Editing a minibinder against a Cyanovirin-N domain-containing protein

The target is a Cyanovirin-N domain-containing protein from leotiomyceta: MTFHYSAEDIRVDDGHILRARLQRADGEYNDAELDLNNHIGNDNGSFVWDGEGFSGSAENVHFSIEGDGEVPVLRATLFDGDGNGTERDLNLGERVSNNDGNFEYN

The starting minibinder: DYEEETEEEREERRERAIRRMAQRARRLLEAGDFEELAKMLKGMTPRLRRRVFERMREEEAAA

Predicted structure:
């Protein structure tokens, strides 16, 4: 199950730190964080998984739950090699999960 | 005049973005946070990185 269904107060701080209160298996909540700069890169204006440092060439980074199916989306403007910015999104549910109250990158 | 972005307006937008990236990189450099600076630069293409370095030098000279 994607992490946002068992999370509260999901946000991205400082342009790259995913934070939330994640529900543990015992039902209690844990304050969790994941540095997305360790896992997400910017490949010439597009998000890539298994990269790093995306926020250094990004702006307006934020989290949004979107769609009727409630998709946990990272949104940002990503700059390419020429300095052109394009608004992009990335479904965080593809590779991020809640493992007993902690973020897990898969 | 303002219905479509001219080439000059696109260049100004690019220069503003590069200035903001240069300011961010300078703050990391001044704080001695070289690990984060390296990650930031690694996330840029070589061309973007060069433009950011050039802007950093320009701002340093203005200080």
């Amino acid at each position: 199950m994607t992490f946002h269904y068992s999370a509260e107060d999901i946000r991205v701080d400082d342009g790259h730190i995913l934070r939330a209160r994640l529900q543990r298996a015992d039902g209690e909540y844990n304050d969790a964080e994941l540095d997305l700069n360790n896992h997400i890169g910017n490949d010439n204006g597009s998000f890539v998984w298994d990269g790093e440092g995306f926020s250094g060439s990004a702006e307006n980074v934020h989290f949004s739950i979107e769609g009727d199916g409630e998709v946990p989306v990272l949104r940002a403007t990503l700059f390419d090699g020429d300095g052109n910015g394009t608004e992009r999104d990335l479904n965080l549910g593809e590779r991020v999960s809640n493992n007993d109250g902690n973020f897990e990158y898969n | 005049d303002y219905e479509e972005e001219t080439e000059e307006e696109r260049e100004e937008r690019r220069e503003r973005a590069i200035r903001r990236m240069a300011q961010r990189a300078r703050r990391l450099l001044e704080a001695g946070d070289f690990e984060e600076l390296a990650k930031m630069l690694k996330g840029m293409t070589p061309r973007l990185r060069r433009r950011v370095f050039e802007r950093m030098r320009e701002e340093e000279a203005a200080a």

All structures and binding outcomes here are computed, not measured.

Is G43H + L48H a favourable change for binding the target?

Prediction: No, unfavourable. The edits put histidines in the binder's second and third helices. Neither the starting design nor this variant docks reliably, so contacts cannot explain the loss. The starting design remains the parent, the best design so far.

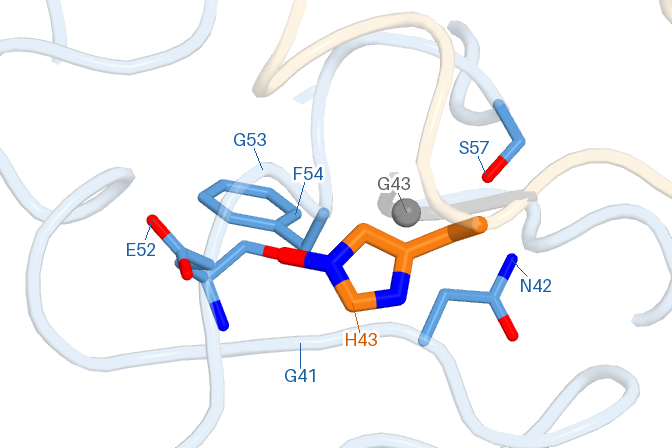
G43H near target N42, E52 and G53, with the old side chain gray, the new one orange and target residues blue. Each close-up shows one of several predicted models, with close polar atoms joined by dashes; the description keeps to bonds found in a majority of the models.

What happens to affinity when K42E + M44F is introduced?

Prediction: Affinity falls. The edits reverse a charge in helix 2 and add an aromatic ring to the following loop, but no dependable binding arrangement emerges to show why they hurt.

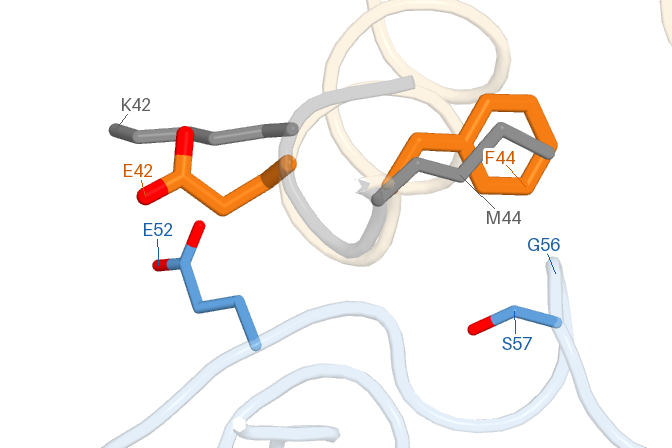
K42E + M44F with target E52, G56 and S57.

Is K39R + L48S expected to increase affinity?

Prediction: No; a decrease is expected. Helix 2 keeps its positive charge, while helix 3 trades a hydrophobic side chain for a small polar one. Docking remains uncertain, leaving the cause open.

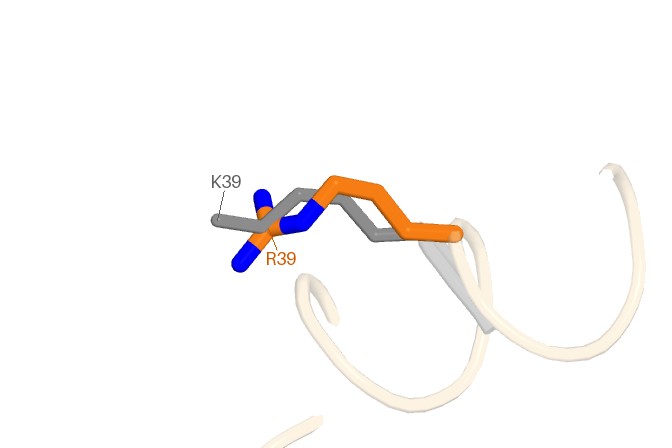
K39R, with the old binder laid onto the new pose and no target residue close enough to draw.

What is the net effect on binding of K42R?

Prediction: Essentially none. The arginine in helix 2 forms a salt bridge with target E52, but that charge pair is apparently not enough, and the edit is not kept.

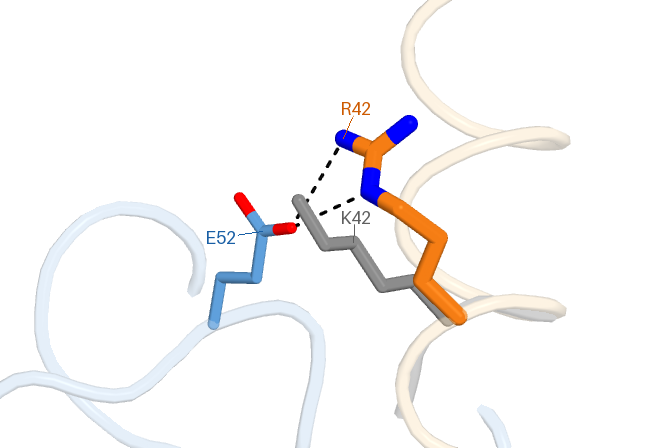
K42R with target E52.

In which direction does T45P shift affinity?

Prediction: Upward; affinity likely rises sharply. The binder now has a defined placement, with P45, in the loop between helices 2 and 3, resting against target N42, N44 and D80. Proline restricts the backbone and offers a compact ring, so it may both shape the loop and fit this patch. This variant becomes the parent.

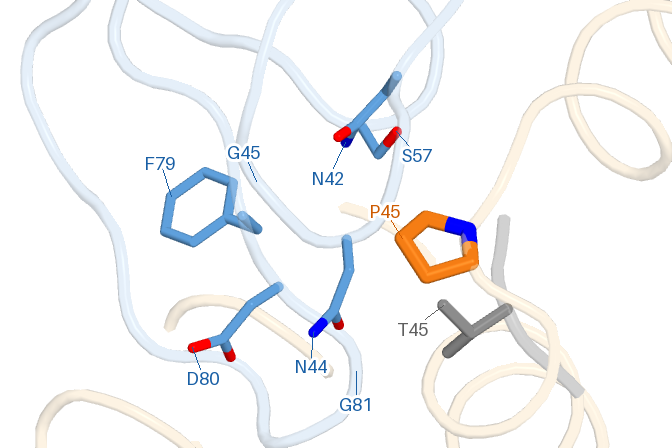
T45P with target N42, N44 and D80.

Is the effect of R20Y + K39T on affinity positive, negative or null?

Prediction: Negative. In the parent, R20 in helix 1 pairs with target E59, while K39 in helix 2 pairs with target D35, contacts N37 and hydrogen-bonds to N38. Tyrosine finds no lasting partner, and threonine only grazes target N37 and G53. Losing the salt bridges probably outweighs the relief of a like-charge approach between binder E36 and target D35.

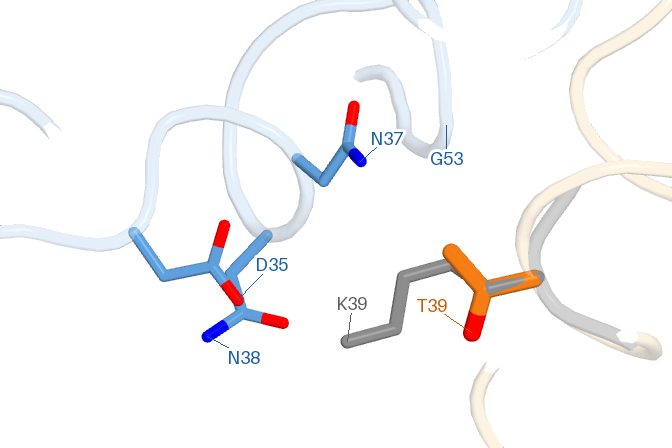
K39T with target D35, N37, N38 and G53.

Would R14A + A17G be favourable for binding?

Prediction: No, strongly unfavourable. In helix 1, alanine at 14 keeps arginine's contact with target G83 but loses its packing and hydrogen bond with N84. Glycine at 17 scarcely reaches target F79, where alanine sat. Binder R10 picks up target N84, but thinner packing and glycine's tendency to loosen helices may cost more.

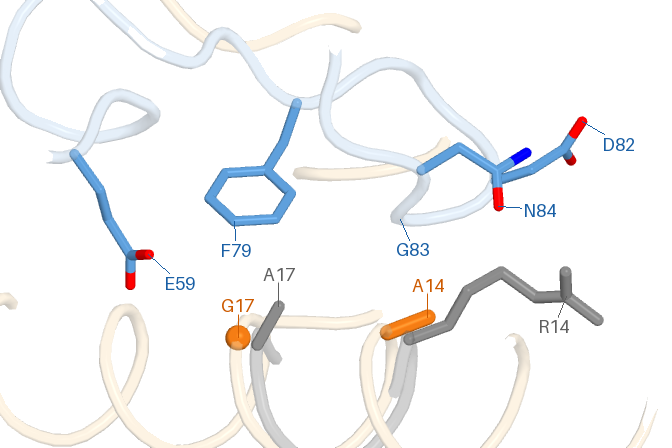
R14A + A17G with target F79, G83 and N84.

What happens to affinity with P45L + R47H?

Prediction: Affinity falls steeply. The parent's P45 lies against target N42, N44 and D80, and its R47, in helix 3, contacts target G81 and forms a salt bridge with D82. The variant no longer docks reliably. A looser loop, a mostly uncharged histidine or both could be responsible.

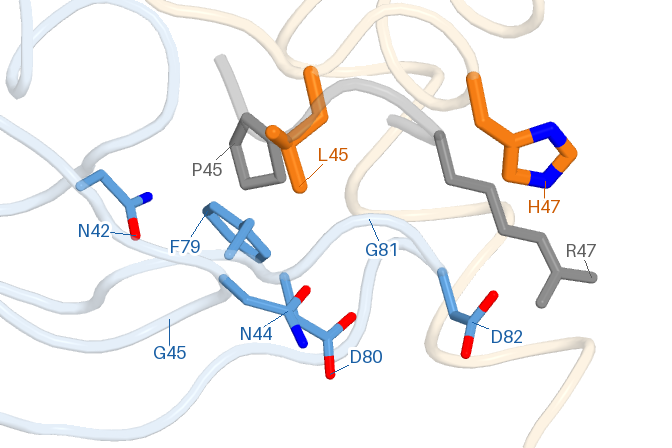
P45L + R47H with target N42, N44, D80 and D82.

Should M21I + R47K increase affinity?

Prediction: Yes, an increase is expected. Isoleucine in helix 1 covers target S57 and F79 as methionine did, and lysine preserves the contact with target G81 and the salt bridge with D82. Elsewhere, binder R14 gains contact with target D82, and binder G43 forms a backbone-to-backbone hydrogen bond with target N42. The pair may seat the binder better, though neither edit can be credited alone. Both pass into the parent.

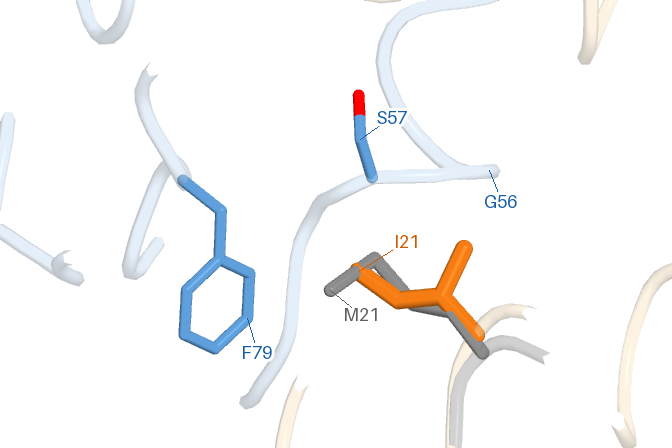
M21I with target G56, S57 and F79.

What is the net effect on binding of M44G + L48Y?

Prediction: A large net loss. The parent's loop residue M44 only brushes target N42 and S57, but L48 nestles against target F79 and G81, its backbone hydrogen-bonded to that of G81. The variant has no dependable placement. Tyrosine may be too bulky here, and glycine may slacken the loop.

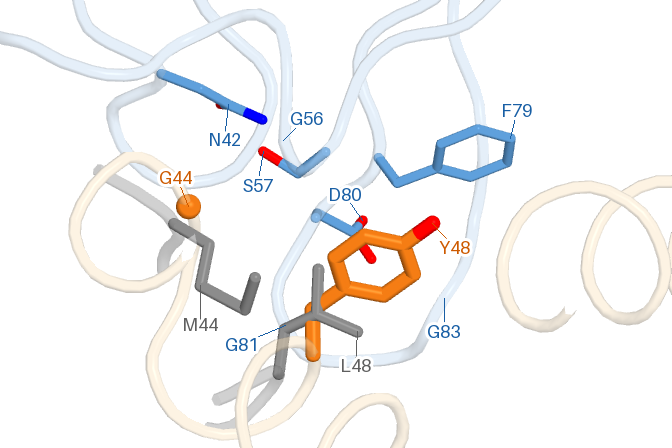
M44G + L48Y with target N42, S57, F79 and G81.

Which way does I21K + L48F move affinity?

Prediction: Downward; affinity likely drops sharply. Binder I21 and L48 both meet target F79 in the parent, and replacing them leaves docking uncertain. Lysine brings charge to a hydrophobic contact, while phenylalanine is bulkier than leucine; either could spoil the fit.

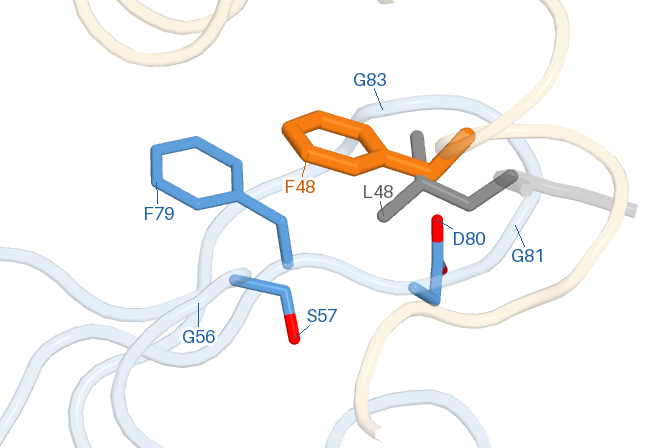
L48F with target S57, F79 and G81.

Is the effect of M40I + R51K on affinity positive, negative or null?

Prediction: Positive. Isoleucine in helix 2 lies against target G56, as methionine did. Lysine in helix 3 skims target G81 and D82, whereas arginine had no consistent contact, and binder E36 gains a hydrogen bond to target N37. These small shifts do not reveal which edit helps. This variant becomes the parent.

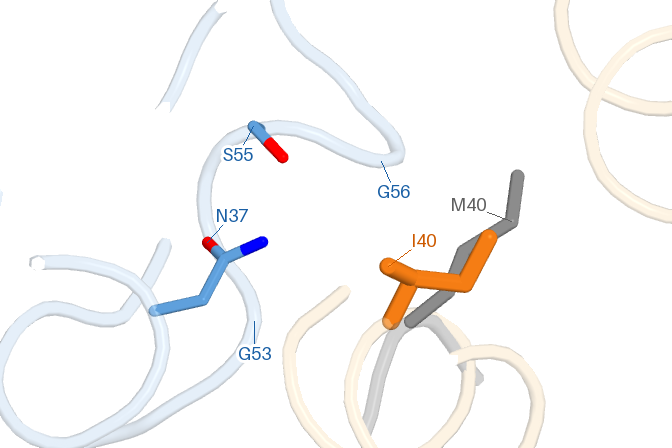
M40I with target N37, G53, S55 and G56.

Is R14Q + E36M a favourable change for binding?

Prediction: Neutral, neither favourable nor harmful. R14 lies along target D82, G83 and N84; glutamine contacts only N84 but hydrogen-bonds to it. Methionine in helix 2 removes the like charge near target D35 and replaces the hydrogen bond to N37 with packing, while binder K39 loses its salt bridge to target D35. Gains and losses may cancel, and the parent stays.

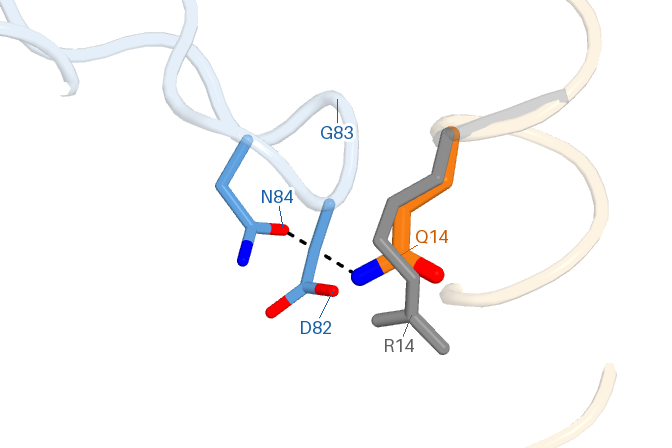
R14Q with target D82, G83 and N84.

What happens to affinity when E12R + R14Q is introduced?

Prediction: Affinity holds about steady. Position 12 in helix 1 makes no lasting target contact with either charge. Q14 touches target D82 and hydrogen-bonds to N84, which may offset the loss of arginine's broader packing. Neither edit is kept.

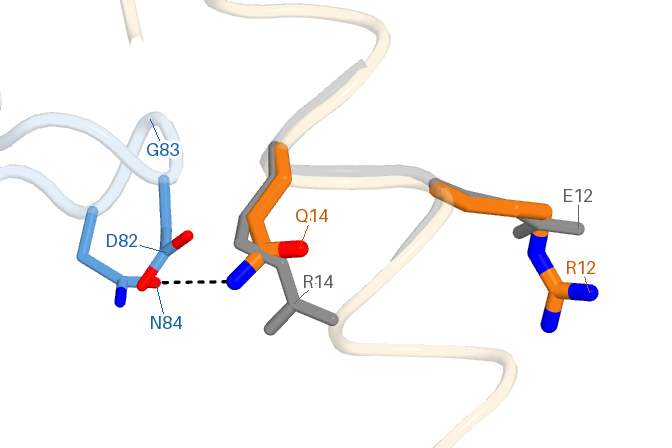
E12R + R14Q with target D82, G83 and N84.

Is R14Q + R57A expected to increase affinity?

Prediction: No; little change is expected. Q14 contacts target D82 and N84, trading arginine's contact with G83 for a hydrogen bond to N84. Position 57 in helix 3 does not engage the target before or after. The parent stands.

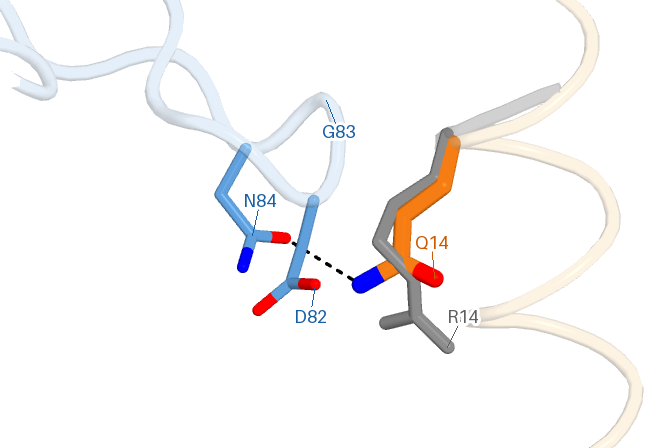
R14Q beside target D82, G83 and N84.

What is the net effect on binding of R14Q + E54V?

Prediction: No appreciable net effect. Q14 makes the same trade, and neither side chain at 54 in helix 3 holds a target contact. Binder K51 gains a salt bridge with target D82, while binder R24 loses its hydrogen bond to the backbone of target G56, perhaps an even exchange. The parent is retained.

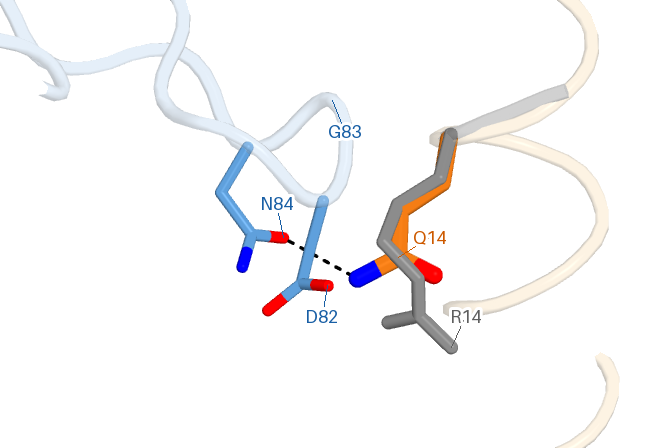
R14Q near target D82, G83 and N84.

In which direction does G43V shift affinity?

Prediction: Downward; affinity likely drops a long way. G43, at the end of helix 2, hydrogen-bonds to the backbone of target N42, and with valine there the binder has no reliable placement. Such a close backbone approach probably leaves no room for a branched side chain.

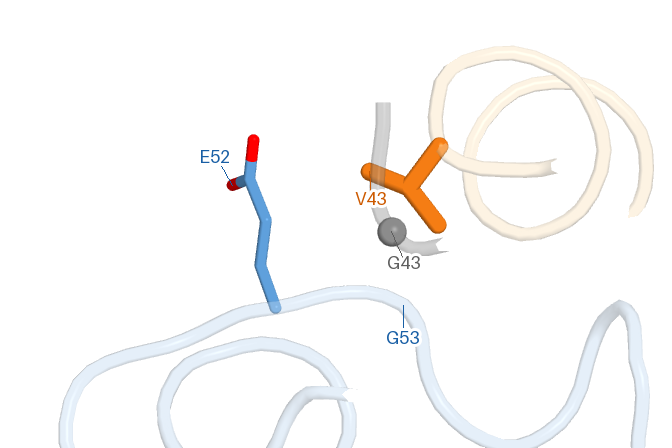
G43V with target E52 and G53.

Is the effect of R14Y + G43N on affinity positive, negative or null?

Prediction: Strongly negative. Of arginine's contacts, tyrosine keeps only target G83. Asparagine gives up the backbone bond to target N42, instead touching E52 and hydrogen-bonding to its backbone. Binder I21, R24 and K39 lose their links to target F79, G56 and D35, respectively, although binder R10 and R13 reach target D82 and G85. This suggests the binder is pushed out of its seat.

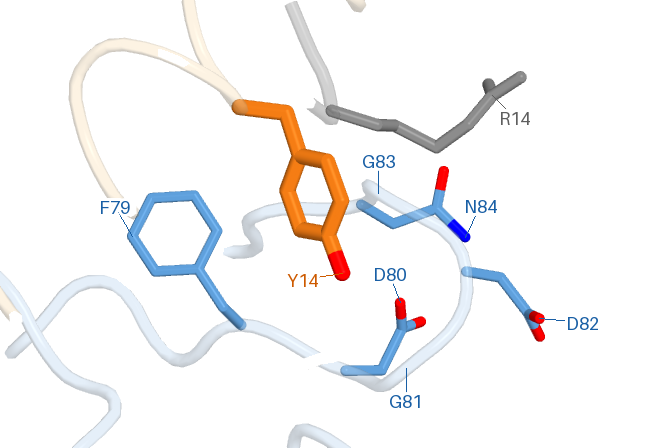
R14Y with target F79, D82, G83 and N84.

The best design, predicted to bind far better than the start, carries M21I + M40I + T45P + R47K + R51K: DYEEETEEEREERRERAIRRIAQRARRLLEAGDFEELAKILKGMPPKLRRKVFERMREEEAAA

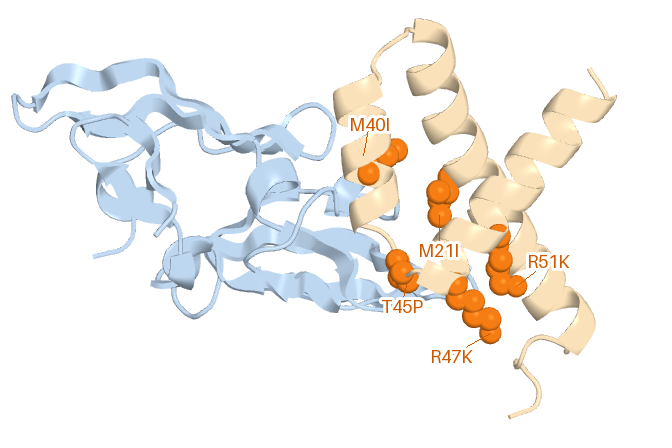
The final complex, with the target pale blue, the binder pale orange and side chains that differ from the start as orange spheres.

The predictions favour a compact turn against target N42, with glycine at binder position 43 and proline at 45, each supported by a single-edit variant. They also favour modest aliphatic side chains: binder A17, I21 and L48 around target F79, and binder I40 against target G56. Positive side chains at binder 20, 39 and 47 complement target E59, D35 and D82, while binder R24 hydrogen-bonds to the target backbone at S55, G56 and A58. Position 14 suits a long polar residue, arginine or glutamine, that reaches target N84.

The predictions disfavour bulk at binder 43. On the less certain evidence of paired edits, they also argue against replacing P45, shrinking 14 and 17, removing the positive charges at 20 and 39, or placing a lysine at 21 or an aromatic ring at 48.